# Reading a minibinder interface on 3-oxoacyl-[acyl-carrier-protein] reductase

Our target was 3-oxoacyl-[acyl-carrier-protein] reductase, an enzyme of fatty acid synthesis.

Here is the target sequence used: MAGIQMGRPSMVRLQHLVPEIKQVKAIFLCAKAVLPSMLKSGYGRIVNIASISGKDGNAGMLAYSSSKAAVINLTKVMGKEYANLGKDITINCIAPAVVQTAMVDAMPPEQVKYMTDKIPMARTGKLDEVAATILFAASQECSFTTGFCFDASGGRTVY

And here is the starting minibinder, 65 residues long: MEKPSKLLKEAIASGKPIQVRAYADPEEGNILVLDLLDGDKTTTVRIYLDADDPPVTVSEYDPNN

Predicted complex (target, then binder):
Amino acid sequence: MAGIQMGRPSMVRLQHLVPEIKQVKAIFLCAKAVLPSMLKSGYGRIVNIASISGKDGNAGMLAYSSSKAAVINLTKVMGKEYANLGKDITINCIAPAVVQTAMVDAMPPEQVKYMTDKIPMARTGKLDEVAATILFAASQECSFTTGFCFDASGGRTVY
Amino acid sequence: MEKPSKLLKEAIASGKPIQVRAYADPEEGNILVLDLLDGDKTTTVRIYLDADDPPVTVSEYDPNN
Repeated sequence: MAGIQMGRPSMVRLQHLVPEIKQVKAIFLCAKAVLPSMLKSGYGRIVNIASISGKDGNAGMLAYSSSKAAVINLTKVMGKEYANLGKDITINCIAPAVVQTAMVDAMPPEQVKYMTDKIPMARTGKLDEVAATILFAASQECSFTTGFCFDASGGRTVY
Repeated sequence: MEKPSKLLKEAIASGKPIQVRAYADPEEGNILVLDLLDGDKTTTVRIYLDADDPPVTVSEYDPNN
């Protein structure tokens, strides 16, 4: 514990990392379970939910941010692998920033301001807005986008 | 009257990791699926989109049972 942890970032213990890795595994297994049916029918949509934390990384959130980065990259790989099978299958993800929920409604106003000051649009996202992006990605019309991470961050991330 | 959008918003608000998918079933038509992940457990919500009042089913998978 000496030197490396002295005045350095907080260390994530294995017990905190394992639950996040299990979530990534579950996302992959859910996709793997349905892809044979999608291949047989010739149509399918998969939308994984990531986070802007998976793009930028957030200090103090090593396990969460790492798991969300894995979701983004898993989406890229699967999107490419299923792209050239002559089937209408796309696999994408969405990366939201903070979304207005009952939990956020209960926060002190200064804490909400701290979070929204990092967002160029200067507000939380609405559930309707995030849901609309997910529903497009899950729709038949999302037929030429695959392996992509849709942003839902109010400009917090632009990549 | 349940809407796909309402159930999706509830899933997002839960704070649990989710995966959304859509596919076509030969007998049941177009289905939107929400998988809510909670540790090793998965709750699956299926929304049968072709009906005017889409039916919804909920199932759970727990590999430890």

The site centred on a target strand running from Tyr43 to Ile49. On one side lay a helical stretch from Lys22 to Ser41, and on the other a largely hydrophobic helical face from Leu127 to Ala138. The binder paired its first strand with the target strand and laid its first helix against the hydrophobic face.

Every structure and outcome that follows was predicted by computer, and none was tested at the bench.

## Round 1: Leu8 to Pro

Introducing Leu8 to Pro in the binder's helix lowered predicted binding sharply. The leucine had nestled against the target's Ala131, Ile134 and Leu135, whereas the proline variant could not be placed on the target with any confidence. Proline lacks the amide hydrogen a helix needs, so it probably disturbed the helix as well as removing a hydrophobic anchor. The starting design remained the running best.

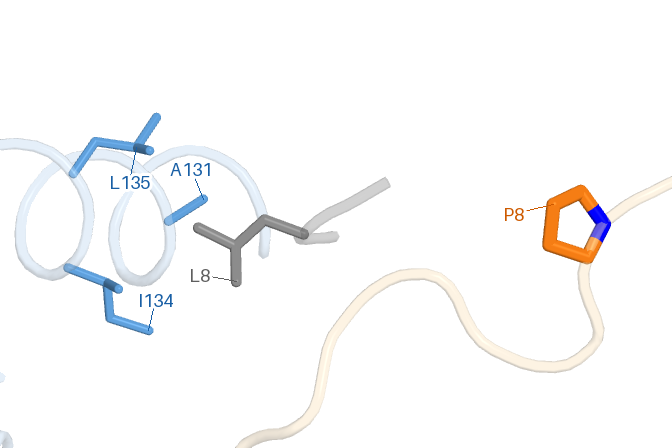
Leu8 to Pro, laid onto the earlier pose, with the old side chain gray, the new one orange, and target Ala131, Ile134 and Leu135 blue. Throughout, dashed lines are the polar contacts of just the one model drawn; the text follows the consensus of the predictions, so the two can differ.

## Round 2: Pro17 to Leu

With Pro17 to Leu, just ahead of the binder's first strand, modelled binding improved. Proline had rested on the target's Gln23, while leucine lay against Ile49. Next door, binder Ile18 formed a backbone hydrogen bond with Ile49 and shifted its packing to target Ala26 and Ile27. Removing the rigid ring may have let the strand pairing extend. This variant became the running best.

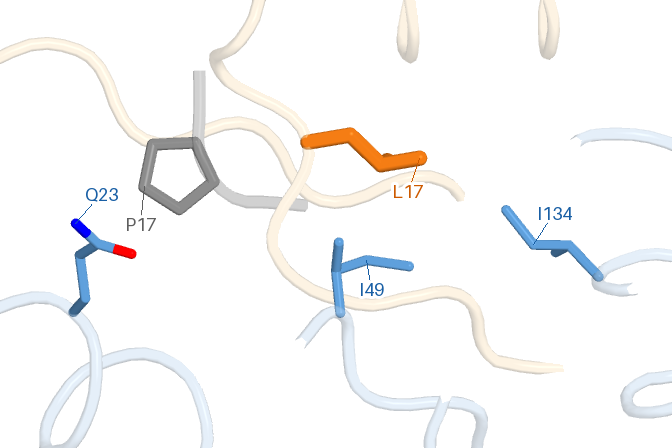
Pro17 to Leu, with target Gln23, Ile49 and Ile134.

## Round 3: Leu8 to Tyr and Leu37 to Tyr

When Leu8 to Tyr and Leu37 to Tyr were made together, the binder's predicted affinity slipped. Tyr8 kept the target's Ile134 and Leu135 but lost Ala131. On the binder's second strand, Tyr37 still met target Gln23, and also reached Lys22 and Pro19, hydrogen bonding to the latter's backbone. Perhaps the ring fitted poorly between the helices, though either swap could have been responsible. Neither was kept.

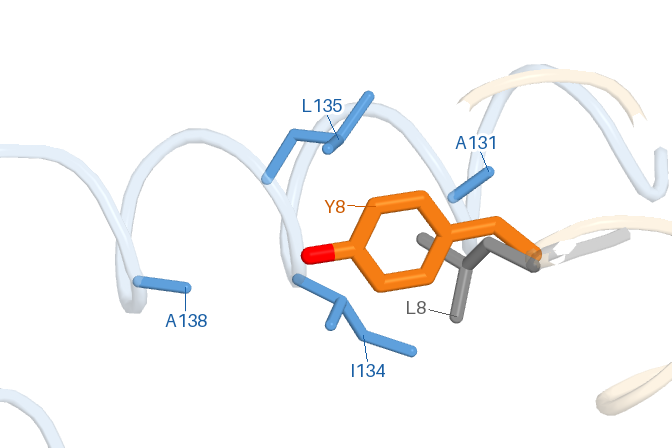
Leu8 to Tyr, with target Ala131, Ile134, Leu135 and Ala138.

## Round 4: Arg21 to Leu and Tyr23 to Pro

Introducing Arg21 to Leu and Tyr23 to Pro in the binder's first strand lowered computed binding. Arginine had lain along the target's Cys30 and Val34, with a hydrogen bond to the Cys30 backbone; leucine touched Val34 and Ile46. Tyrosine had covered target Val34 and Met38, while proline only grazed Met38 and Tyr43. This round alone could not separate the two losses, and both swaps were dropped.

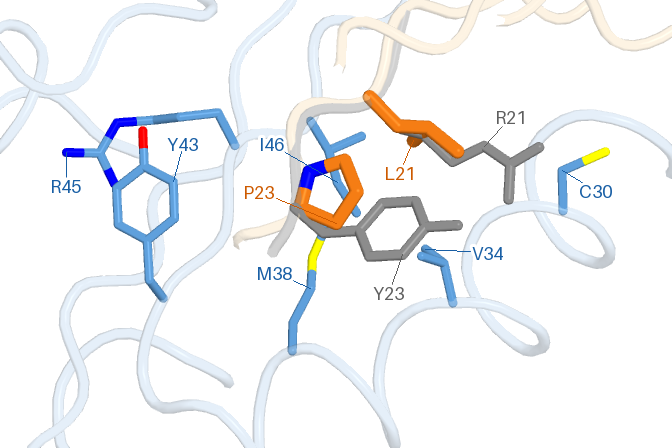
Arg21 to Leu and Tyr23 to Pro, with target Cys30, Val34, Met38, Tyr43, Arg45 and Ile46.

## Round 5: Tyr23 to Phe

With Tyr23 to Phe, predicted binding stayed about level with the running best. Both rings sat on the target's Val34 and Met38, suggesting that the hydroxyl added little on this nonpolar patch. The binder kept its tyrosine.

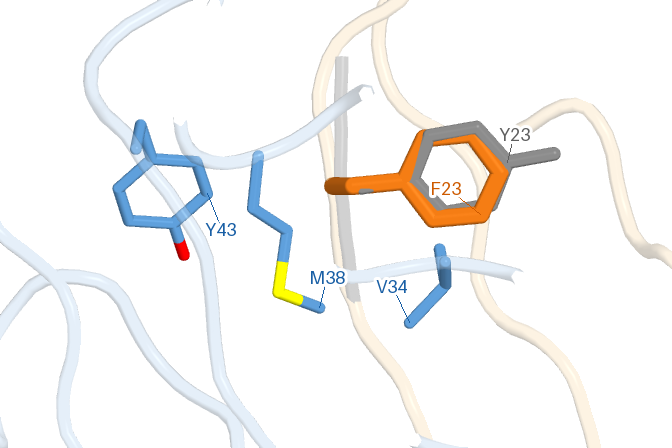
Tyr23 to Phe, with target Val34, Met38 and Tyr43.

## Round 6: Tyr23 to Pro

When Tyr23 to Pro was made alone, expected affinity fell. Packing from this position onto the target's Val34 and Met38 disappeared, leaving a glancing touch on Tyr43. Binder Arg21 also let go of Cys30, although binder Ala22 and Ala24 found new contacts nearby. So proline was costly even without the Arg21 swap, probably because it both uncovered the patch and distorted the strand. Tyrosine stayed.

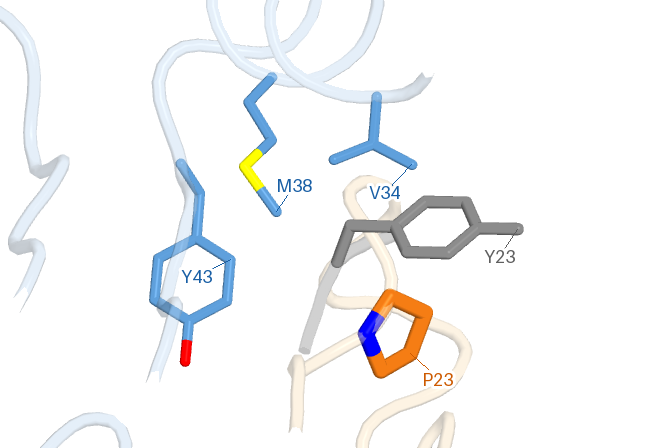
Tyr23 to Pro, with target Val34, Met38 and Tyr43.

## Round 7: Arg21 to Ala and Ala24 to Arg

Introducing Arg21 to Ala and Ala24 to Arg left predicted binding essentially intact. Ala21 gave up the hold on the target's Cys30, and Arg24 merely brushed Ser37, Ser41 and Tyr43. Meanwhile, binder Gln19 picked up Cys30 and a hydrogen bond to the backbone of target Ala31, which may have compensated. Arg21 thus looked dispensable in this combination, but the running best was unchanged.

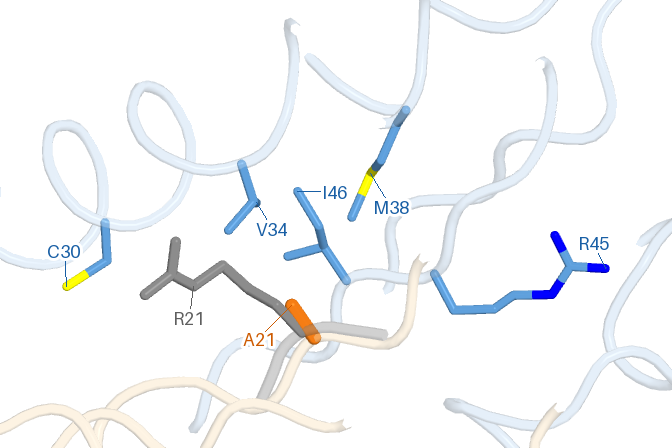
Arg21 to Ala, with target Cys30, Val34, Met38, Arg45 and Ile46.

## Round 8: Tyr23 to Ile and Asn64 to Trp

For Tyr23 to Ile with Asn64 to Trp, modelled binding was much the same as before. Isoleucine held the target's Met38 but lost Val34. In the binder's tail, where asparagine had no lasting partner, tryptophan leaned on target Lys22 and Lys25. A loss and a gain may have cancelled, or both swaps may have mattered little. Neither was carried forward.

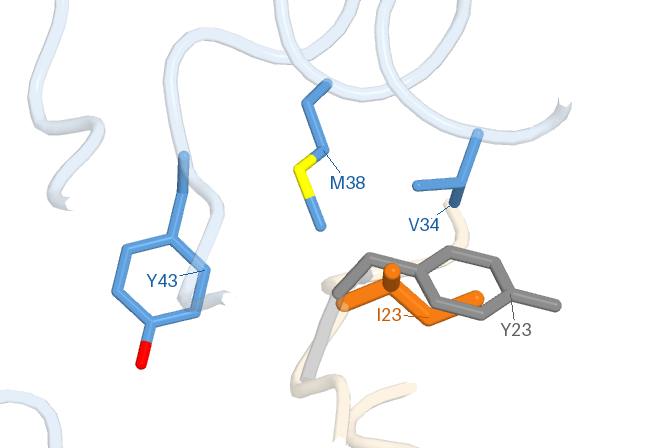
Tyr23 to Ile, with target Val34, Met38 and Tyr43.

## Round 9: Gln19 to Tyr and Ala24 to Ser

When Gln19 to Tyr and Ala24 to Ser were made, predicted affinity dropped steeply. Glutamine, on the binder's first strand, had hydrogen bonded to the target's Asn48 and the backbone of Ile27. Tyrosine lost both bonds and pressed against Cys30, Ala31 and Ile46, while binder Arg21 lost Cys30 and binder Ile18 lost Ala26.

Ser24, like the alanine before it, hardly reached the target. Crowding by the ring therefore seemed the likelier cause, although that swap was never tried alone. Both were discarded.

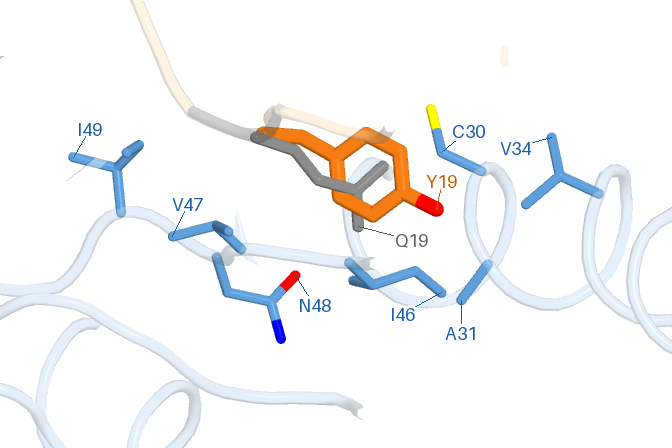
Gln19 to Tyr, with target Cys30, Ala31, Val34 and Ile46 through Ile49.

## Round 10: Ala22 to Ser

Introducing Ala22 to Ser left computed binding about where it was. Serine preserved the backbone hydrogen bond and packing with the target's Arg45, and added a contact with Ala138. Main-chain pairing was presumably what counted, and either small residue could supply it. Alanine remained.

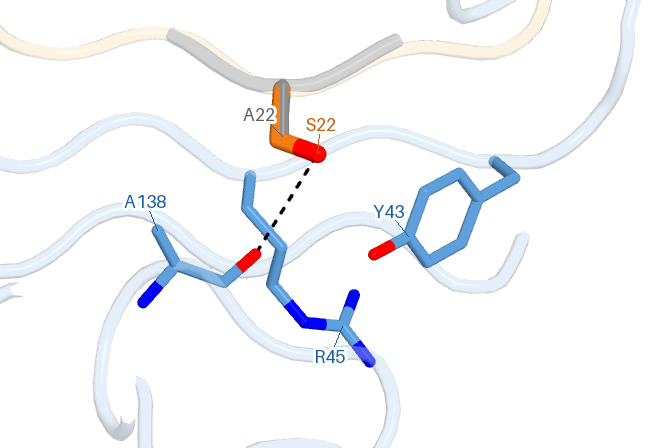
Ala22 to Ser, with target Tyr43, Arg45 and Ala138.

## Round 11: Gln19 to Met and Asp40 to Ala

With Gln19 to Met and Asp40 to Ala, predicted binding held roughly steady. Methionine traded glutamine's hydrogen bonds for packing against the target's Ile27, Cys30 and Ala31, while keeping Ile46. In a binder loop, Ala40 gave up a salt bridge to target Lys22.

Notice that methionine, like tyrosine, lost those hydrogen bonds, and binder Arg21 again lost Cys30. This suggested that a slim, flexible shape mattered more at position 19 than polarity did. Neither swap was retained.

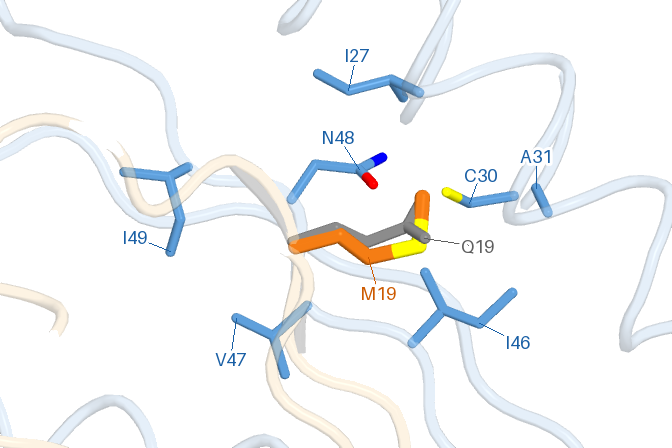
Gln19 to Met, with target Ile27, Cys30, Ala31 and Ile46 through Ile49.

## Round 12: Ser5 to Arg

When Ser5 to Arg was made in the binder's helix, expected affinity climbed. Serine had scarcely reached the target's Leu135. Arginine lay against it, formed a salt bridge with Asp128 and hydrogen bonded to that residue's backbone. A long aliphatic stem with a positive tip apparently suited a hydrophobic face bordered by an acid. Arg5 joined Leu17 in the running best.

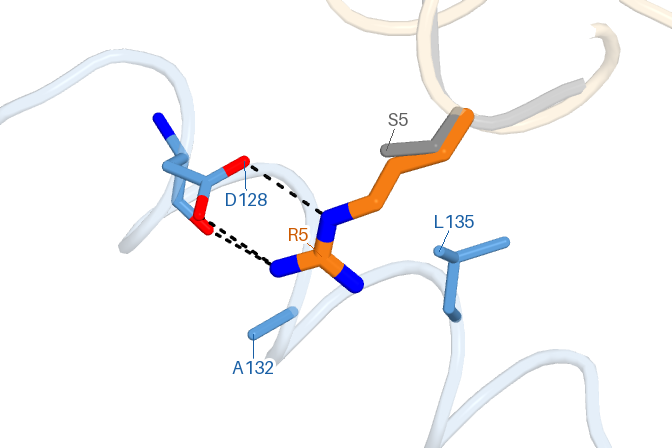
Ser5 to Arg, with target Asp128, Ala132 and Leu135.

## Round 13: Ile18 to Ala

Introducing Ile18 to Ala made no clear difference to predicted binding. Alanine lost the target's Gln23 and Ala26 but kept Ile27 and the backbone hydrogen bond to Ile49. As at binder position 22, the main chain seemed to do most of the work. Isoleucine stayed.

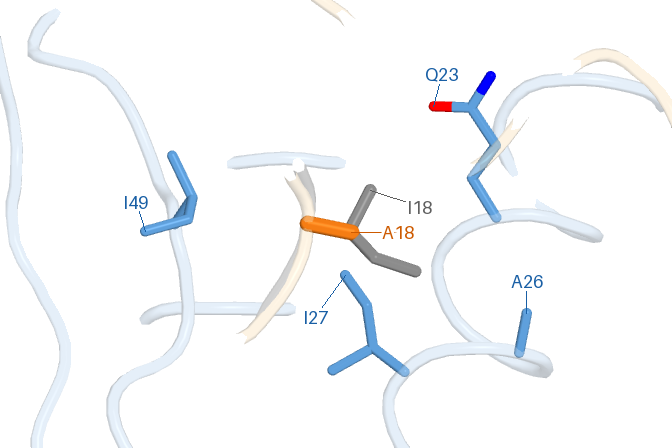
Ile18 to Ala, with target Gln23, Ala26, Ile27 and Ile49.

## Round 14: Leu17 to Ile

With Leu17 to Ile, modelled binding roughly matched the running best. Both side chains rested on the target's Ile49, so the position of the branch appeared unimportant. The binder kept leucine.

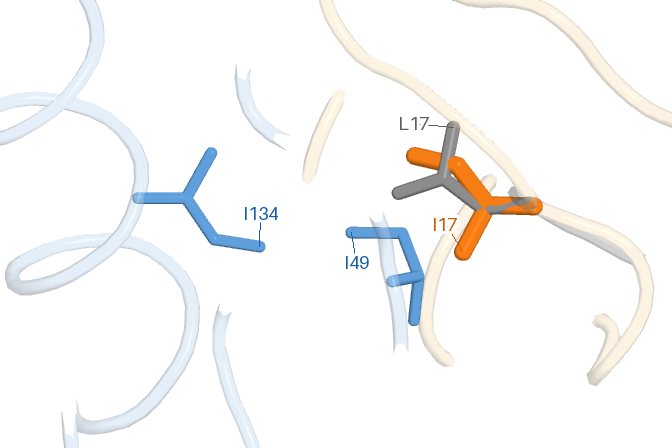
Leu17 to Ile, with target Ile49 and Ile134.

## Round 15: Asp35 to Ala

When Asp35 to Ala was made on the binder's second strand, predicted affinity was preserved. Aspartate had sat against the target's Cys30, which alanine only skimmed, and binder Arg21 lost its packing and hydrogen bond there too. Once again, the contacts around Cys30 looked expendable. The swap was not adopted.

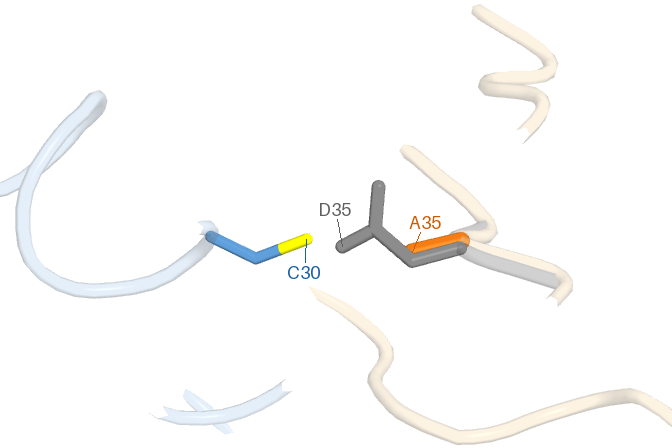
Asp35 to Ala, with target Cys30.

## Round 16: Ala24 to Arg and Pro63 to Leu

Introducing Ala24 to Arg and Pro63 to Leu raised predicted binding. Both old residues had made only faint contact. At the end of the binder's first strand, Arg24 now lay on the target's Tyr43 and hydrogen bonded to Gln140. In the tail, Leu63 settled against target Lys22 and Ala26, with a backbone hydrogen bond to Lys25.

Longer side chains plausibly secured both edges of the site. Arg24 had appeared in round 7 without a net gain, but in different company, so neither swap could take sole credit. Both entered the running best.

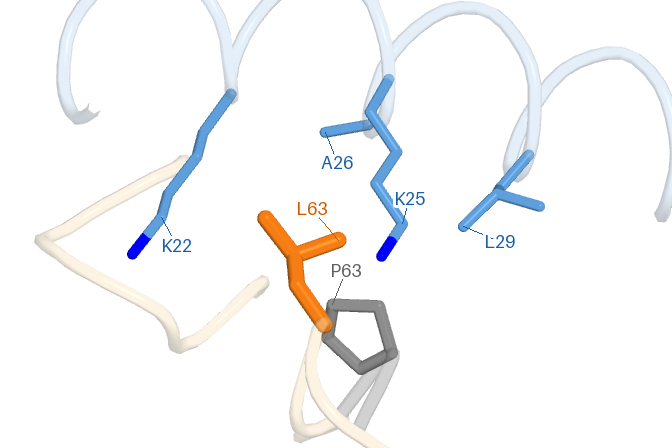
Pro63 to Leu, with target Lys22, Lys25, Ala26 and Leu29.

## What this target wants from a binder

The best design overall carried Ser5 to Arg, Pro17 to Leu, Ala24 to Arg and Pro63 to Leu. Its predicted binding was far better than that of the start, and its interface was modelled with confidence.

Here is its sequence: MEKPRKLLKEAIASGKLIQVRAYRDPEEGNILVLDLLDGDKTTTVRIYLDADDPPVTVSEYDLNN

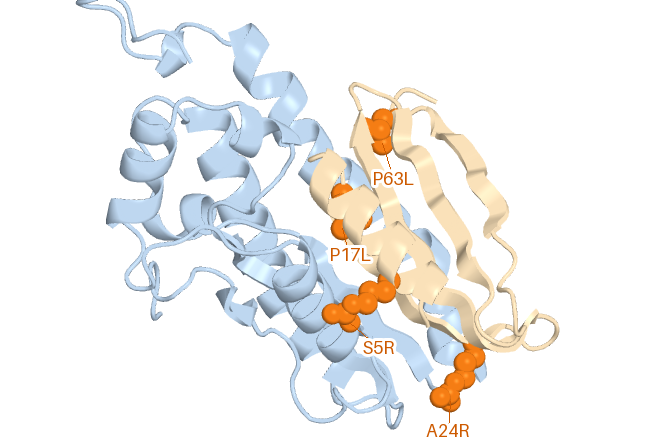
The final complex, with the target pale blue, the binder pale orange and side chains that differ from the start as orange spheres.

First, the predictions favored a binder helix that covered the target's face from Leu127 to Leu135 with aliphatic side chains, Leu8 and Ile12, while the positive Arg5 and Lys9 met target Asp128. Positions 9 and 12 were never varied, so their roles rested on contacts alone.

Second, they favored a regular strand, with binder positions 18, 20 and 22 pairing with the backbones of target Ile49, Val47 and Arg45. Around that pairing, the binder did well with leucine or isoleucine at 17, a flexible glutamine or methionine at 19, a small residue at 22, and a hydrophobic side chain at 23 over target Met38. At the edges, Arg24 and Leu63 were favored as a pair, while the side chains at 18, 21, 35 and 40 appeared more forgiving.

Finally, the predictions argued against proline at binder positions 8, 17 and 23. With less certainty, since those swaps came in pairs, they also argued against bulky tyrosine at 19, and against tyrosines at 8 and 37 together.